Interviewer: The target is a Bet v I/Major latex protein domain-containing protein from Populus: MALKLEPPKKRSRASPFEIGSGFLLWLFKALFVDAAEVMPQALPQAIKSIAILEGDGGPGTIKQTYFGDGQYVASLEERTDAIDKENLSYAYTVFEGDALANTYEKIFNESKIEASPDRGSVCKTSTTYYTVGNMDAKADEIKDGQEKQMGLFKAIETYL
The starting minibinder is: MDDDDDSAIITIEVEWRILDGKIEIESLVVEVENSDNPEITEEILKSLDLHYLTFYRLALVSKL

The predicted pose of the binder on its target:
């Protein structure tokens, strides 16, 4: 299916569509369900391409992402684990690619979009990294990593 | 018999606020289980591109 996303209604999105499930569903589809078509077009410097290697976009689908030049990771492969359009949740597992770098067995992701009564919309994400063993961390270093990760997300958010 | 080789489970939980076409990180929690290895922090940083799929999906809001 070719990308048929409706253009977002920018300021009016803060009006009738923010109260309705239509906007949240549209956002969910753009961010997760149709991402293979949307992301390379919207963010060509960050995402070079996303190919569907197997499946039709539902659970069990295998996708391969090639990131743009200059990214720390060149590619990854992921399997779609679950899509729930009624609860606006999406789960996938990165199971192969140089992103795993002999460090990770797999990386599991869950995302859910919810309305926020006083702050627009919220996307809650959980990313779980499963290492291949021989890895330890101290509490101080975990806390330091948390602060560094936040800084990197803030920097990327500002750049985009 | 020495099975001190602990696999770590690293969980990064983020709440992304989406308001007026902008994305703001409202909270970020990193939890690590079964590991005392300082290199985990460096590997998390190296894996930022893996997290990018979620982040870039959210950044589409500013483009749409």
């Amino acid at each position: 299916m070719a990308l048929k996303l409706e253009p977002p209604k920018k300021r009016s999105r803060a009006s009738p569509f923010e109260i309705g499930s239509g906007f949240l569903l549209w956002l969910f589809k753009a961010l997760f369900v149709d991402a293979a078509e949307v992301m390379p077009q919207a963010l060509p410097q960050a995402i070079k391409s996303i190919a569907i290697l197997e499946g039709d976009g539902g659970p069990g689908t295998i996708k391969q992402t090639y990131f743009g030049d200059g990214q720390y990771v060149a590619s990854l492969e992921e399997r779609t684990d679950a899509i729930d359009k009624e609860n606006l949740s999406y789960a996938y597992t990165v199971f192969e690619g140089d992103a795993l770098a002999n460090t990770y067995e797999k990386i599991f992701n869950e995302s859910k979009i919810e309305a926020s009564p006083d702050r627009g919309s919220v996307c809650k994400t959980s990313t779980t990294y499963y290492t291949v063993g021989n890895m330890d961390a101290k509490a101080d270093e975990i806390k330091d990593g948390q602060e560094k990760q936040m800084g990197l997300f803030k920097a990327i958010e500002t750049y985009l | 018999m020495d099975d001190d080789d602990d696999s770590a489970i690293i969980t990064i939980e983020v709440e992304w606020r989406i308001l007026d076409g902008k994305i703001e990180i409202e909270s970020l929690v990193v939890e690590v289980e079964n590991s005392d290895n300082p290199e985990i922090t460096e590997e998390i940083l190296k894996s930022l591109d893996l997290h990018y799929l979620t982040f870039y999906r959210l950044a589409l809001v500013s483009k749409l």
Where do they meet?

Designer: A binder strand pairs with the target's strand from Ser121 to Thr131, while the binder's helix lies against hydrophobic target residues including Leu31, Met39 and Phe153. Every structure and outcome here is computed, not measured.

Interviewer: In the first trial, does Arg57Leu give the target a stronger partner?

Designer: No, an equivalent one is predicted, so the starting design remains the template. Arginine hydrogen-bonds to the target's Leu31 backbone and forms a salt bridge with Glu78. In a shifted pose, leucine rests against Leu31 and Cys123, so those polar links appear dispensable.

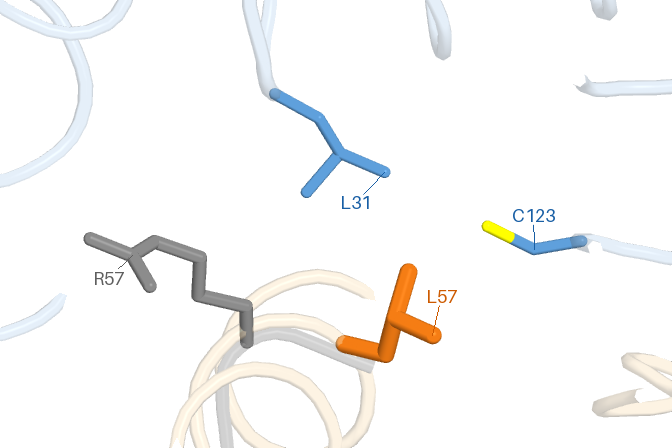
Arg57Leu near target Leu31 and Cys123, with the old binder overlaid on the new pose (old side chain gray, new orange, target residues blue). In every panel, a dashed line is a polar contact in that particular model; only those that persist from model to model count as bonds in the text.

Interviewer: Would Ser7Lys + Glu13Asp + Glu39Tyr + Leu53Phe be worth keeping?

Designer: Yes, predicted binding improves, and this becomes the template. Phenylalanine retains leucine's contact with the target's Leu76 and adds Val94 and Ile107, plausibly filling hydrophobic space better. Asp13 hydrogen-bonds to the target's Ser126, which glutamate only lay against, and Lys7 settles on its Gly133. Tyr39 makes no lasting contact. No substitution can be credited alone.

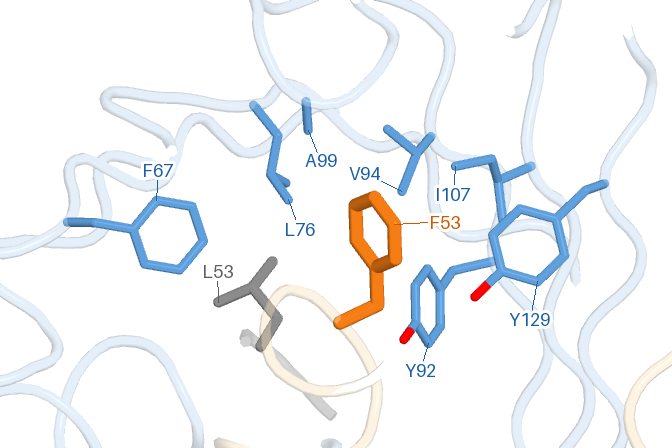
Leu53Phe with target Leu76, Val94 and Ile107.

Interviewer: How does binding shift, if at all, with Thr54Asn?

Designer: It isn't predicted to shift. This helix position stays against the target's Thr125 and trades a hydrogen bond to Asn109 for one to Thr127, apparently an even exchange.

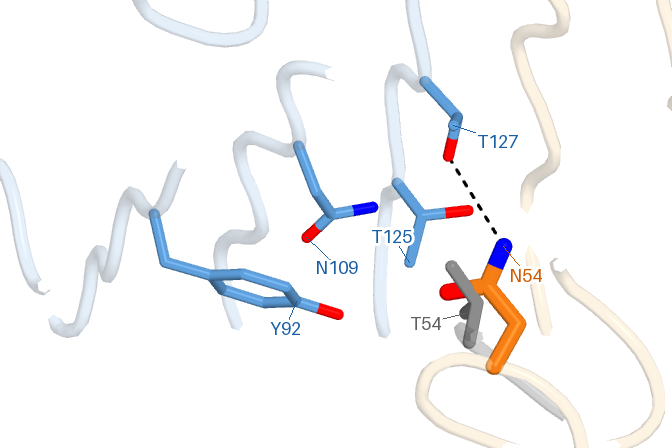
Thr54Asn with target Asn109, Thr125 and Thr127.

Interviewer: Tell me whether Asp49Asn affects binding.

Designer: It doesn't appear to in the predictions. The neutral amide sits against the target's Tyr72, which aspartate only grazed, but the pose moves and binder Asn37 loses its hydrogen bond to the target's Asp136.

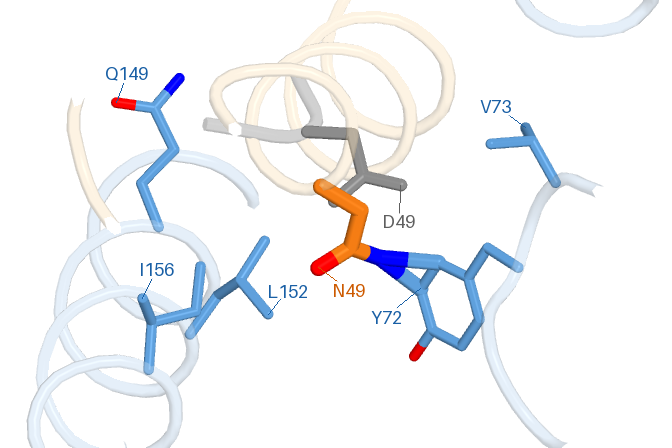
Asp49Asn with target Tyr72, Val73 and Gln149.

Interviewer: What happens to affinity with Ile40Val + Leu64Ile?

Designer: Predicted affinity holds steady. The shorter valine keeps the target's Met135 but loses Ala139, and the binder's terminal residue still leans on the target's Trp26. Both substitutions preserve the hydrophobic character.

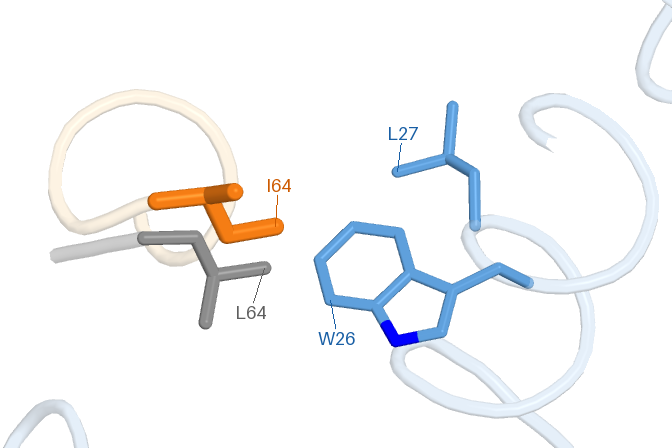
Leu64Ile with target Trp26 and Leu27.

Interviewer: Would Glu26Leu + Leu28Gln + Glu31Ile + Arg57Tyr compromise the hold on the target?

Designer: Unlikely; the modelled hold stays about the same. On the binder's second strand, Leu26 picks up the target's Val122, while positions 28 and 31 remain uninvolved. The pose shifts and Tyr57 keeps none of arginine's contacts, again suggesting they aren't essential.

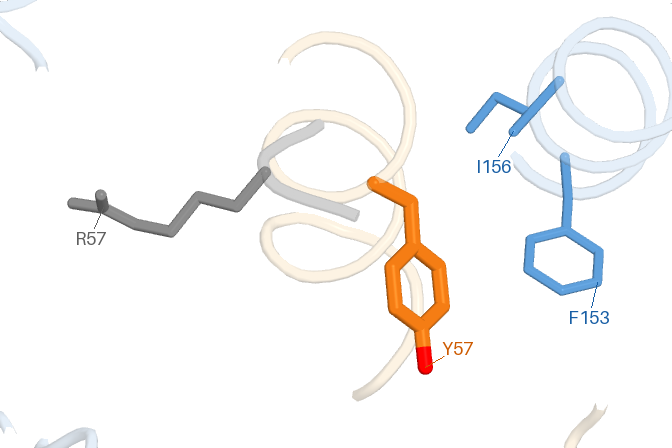
Arg57Tyr near target Phe153 and Ile156, with the old binder overlaid on the new pose.

Interviewer: Could you check whether Ala59Met makes a stronger partner than the template?

Designer: It's predicted to make an equivalent one. Alanine touches the target's Tyr159, whereas methionine, in an altered pose, reaches Ile156 and Leu160. One hydrophobic contact seems as good as another here.

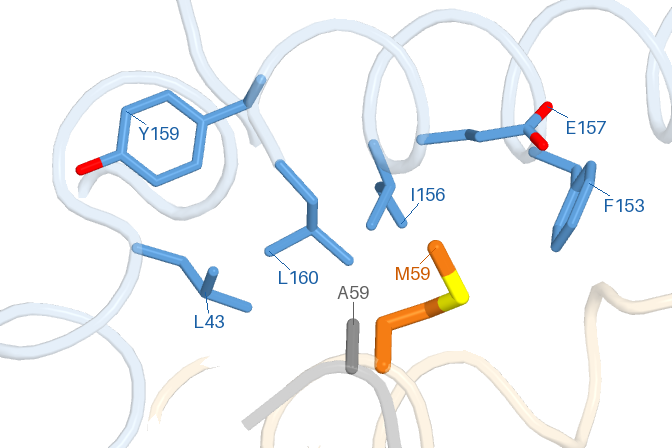
Ala59Met with target Ile156, Tyr159 and Leu160.

Interviewer: Is Val30Phe + His51Phe worth adopting?

Designer: Not especially; computed binding barely changes. Position 30 stays out of the interface. Phe51 nestles among the target's Phe67, Val73, Leu152 and Ile156, where histidine had no stable contact. That looks like a good chemical match, so the contacts don't explain the flat result.

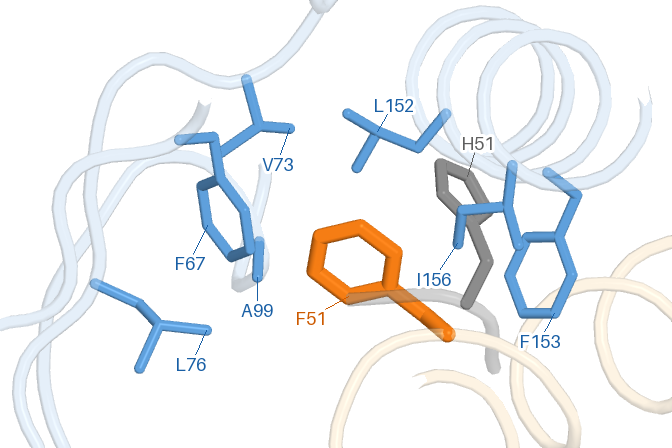
His51Phe with target Phe67, Val73, Leu152 and Ile156.

Interviewer: Does binding move either way with Asp49Pro?

Designer: No shift is predicted. Aspartate brushes the target's Tyr72, and proline brushes Tyr129. Proline lacks a backbone NH and often disturbs helices, yet this lightly engaged position seems to tolerate it.

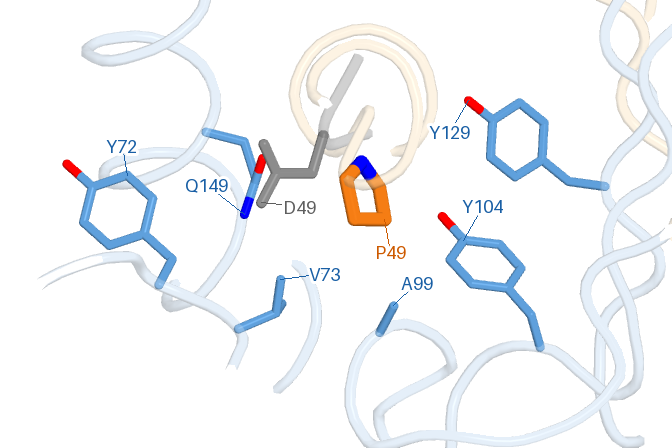
Asp49Pro with target Tyr72 and Tyr129.

Interviewer: Does Leu50Val affect how the binder binds?

Designer: Not according to the prediction. Leucine only skims the target's Tyr129 and valine makes no lasting contact, so there is probably little to lose.

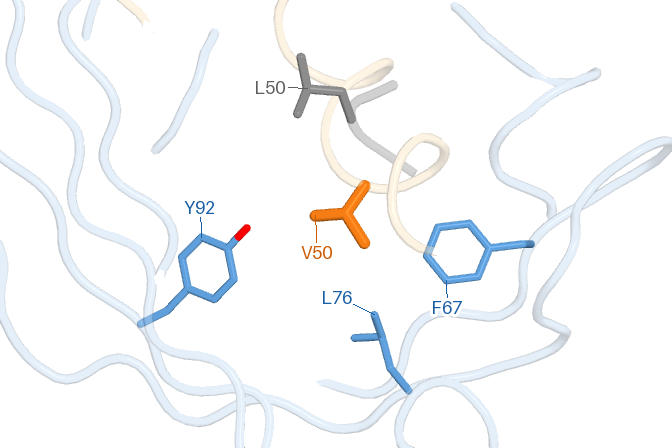
Leu50Val near target Phe67, Leu76 and Tyr92, with the old binder overlaid on the new pose.

Interviewer: What does Asp20His + Ile40Ala + Lys46Tyr + Ser62Asp do to affinity?

Designer: Predicted affinity falls, so the template stands. Ala40 loses isoleucine's contacts with the target's Met135 and Ala139, and as the pose moves, binder Asn37 stops bonding to the target's Asp136. His20 has no stable partner, and Tyr46 and Asp62 remain marginal, like their predecessors. Lost hydrophobic contact may contribute, but the cause isn't isolated.

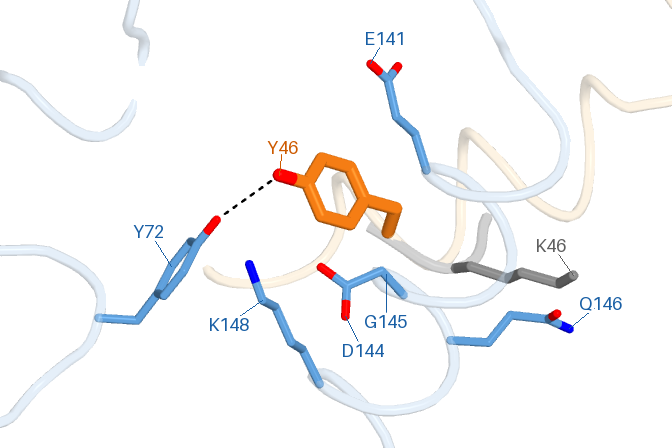
Lys46Tyr near target Tyr72, Glu141 and Gly145, with the old binder overlaid on the new pose.

Interviewer: Is Val29Phe likely to weaken the hold?

Designer: No, it's expected to stay about the same. Neither side chain engages the target from this second-strand position. Elsewhere, binder Arg17 loses its salt bridge to the target's Asp118, without evident cost.

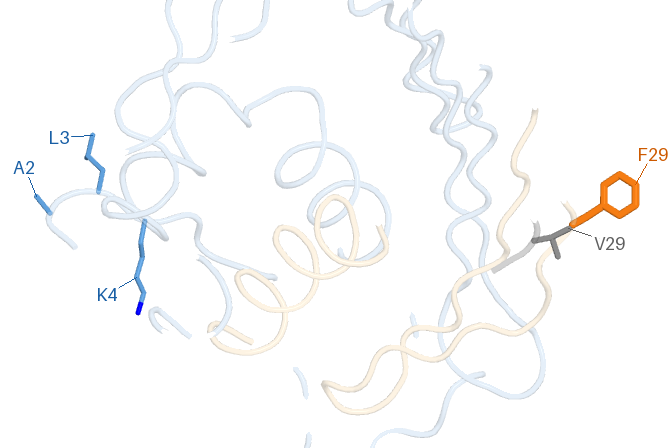
Val29Phe near target Ala2, Leu3 and Lys4.

Interviewer: Does Glu15Leu + Trp16Val + Ser47His + Leu50Trp give the target a stronger partner?

Designer: No, a comparable one is predicted. Leu15 keeps the target's Val122 and Lys124, and His47 remains peripheral. Val16 preserves backbone pairing with the target's Cys123 but loses tryptophan's packing and its hydrogen bond to Thr125. Trp50 spreads over the target's Ala99, Tyr104 and Tyr129, so gains and losses may cancel.

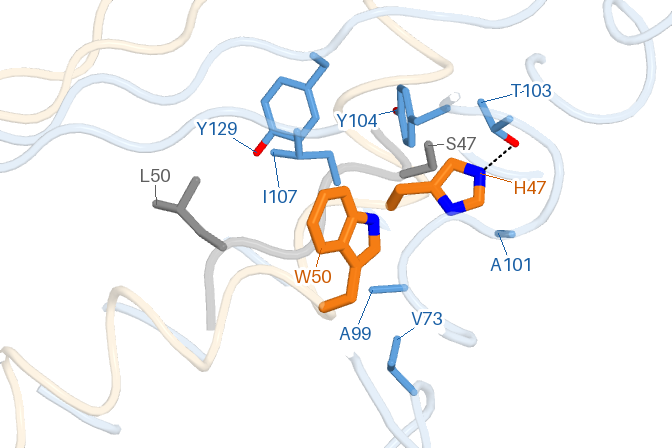
Leu50Trp and Ser47His near target Ala99, Tyr104 and Tyr129, with the old binder overlaid on the new pose.

Interviewer: If Lys46Ile were adopted, would it be worth keeping?

Designer: Yes, modelled binding improves, making this the template. Lysine hardly reaches the target's Gln149 and isoleucine has no stable contact, so the benefit is probably indirect. The pose shifts: binder Tyr39 takes over from Ile40 against the target's Met135 and hydrogen-bonds to Asp136, while binder Asp6 bonds to the Met135 backbone.

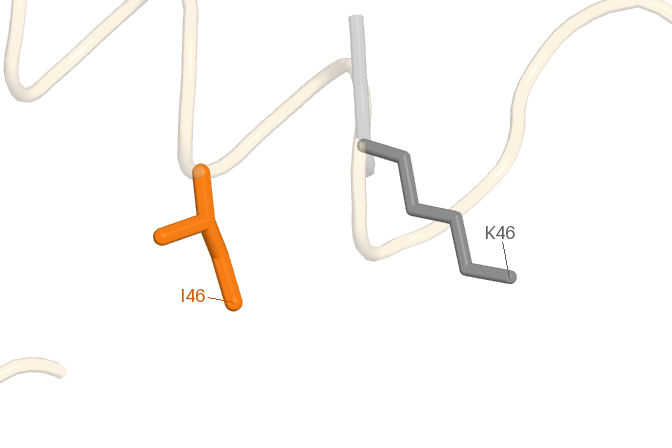
Lys46Ile, with the old binder overlaid on the new pose and no target residue close enough to draw.

Interviewer: How does binding shift with Val14Thr + Glu15Gln + His51Asp + Leu60Ala?

Designer: Upward, in the prediction, and the template takes on all four. Thr14 preserves backbone pairing with the target's Thr125, and Gln15 touches Val122 as well as Lys124. Yet Asp51 gives up histidine's contacts with the target's Phe153 and Glu157, and Ala60 gives up leucine's with Leu31 and Met39. The binder repositions, but these contacts don't explain the gain.

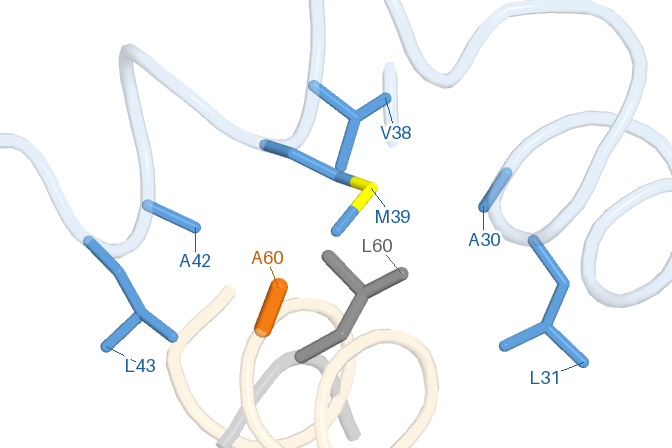
Leu60Ala with target Leu31, Met39 and Ala42.

Interviewer: Tell me whether Trp16Tyr + Glu43Ala affects binding.

Designer: It seems to: predicted binding improves, and both are carried forward. Tyr16 keeps the pairing with the target's Cys123 and lies against Thr125, where tryptophan made a hydrogen bond. On the helix, Ala43 meets the target's Met135, a nonpolar neighbor that glutamate didn't engage. The pose moves again, and either substitution could be responsible.

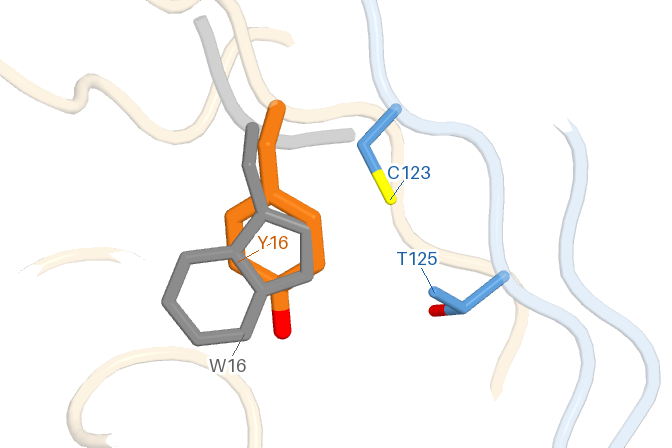
Trp16Tyr with target Cys123 and Thr125.

Interviewer: Which design comes out best overall?

Designer: That last one, predicted to bind far better than the start, with a confidently modelled interface: MDDDDDKAIITIDTQYRILDGKIEIESLVVEVENSDNPYITEAILISLDLDYFTFYRLAAVSKL

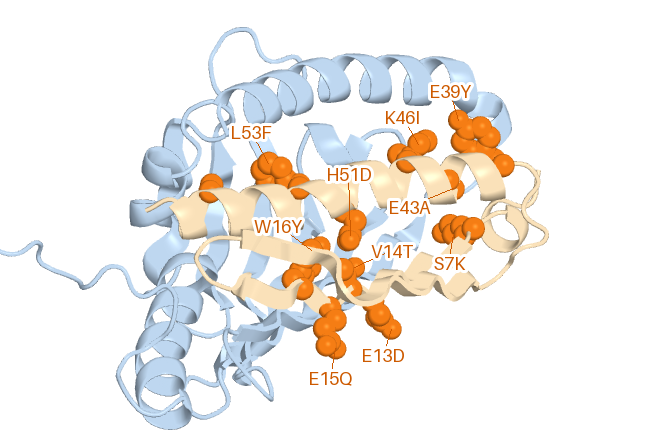
The final complex, target pale blue and binder pale orange, with side chains that differ from the start as orange spheres.

Interviewer: So what does this target want from a binder?

Designer: The predictions favor a strand whose positions 8 to 18 pair, backbone to backbone, with the target's Thr131 to Ser121. Along it, they favor an aromatic at 16 against the target's Cys123, a hydrophobe at 18 toward Phe23 and Leu27, and a short polar residue at 13 for Ser126. At its ends, binder Lys7 complements the target's Glu105, Arg17 its Asp118, and Asp20 its Arg11 and Arg119.

On the helix side, the final model places binder Tyr39 and Ala43 against the target's Met135, Phe53 and Tyr56 against its Phe153 and Ile156, and Leu58 and Val61 against its Leu31. Binder Ile46 now meets the target's Tyr104, and Asp51 hydrogen-bonds to its Thr127 and Tyr129. Only isoleucine over lysine at 46 shows a predicted gain by itself.

Avoid the combination that strips position 40 to alanine alongside His20, Tyr46 and Asp62. Don't count on bulk alone either: larger side chains at 29 and 59, or in combinations at 50 and 51, bring no predicted gain. Because the helix changes partners as the pose moves, judge each substitution across the whole interface.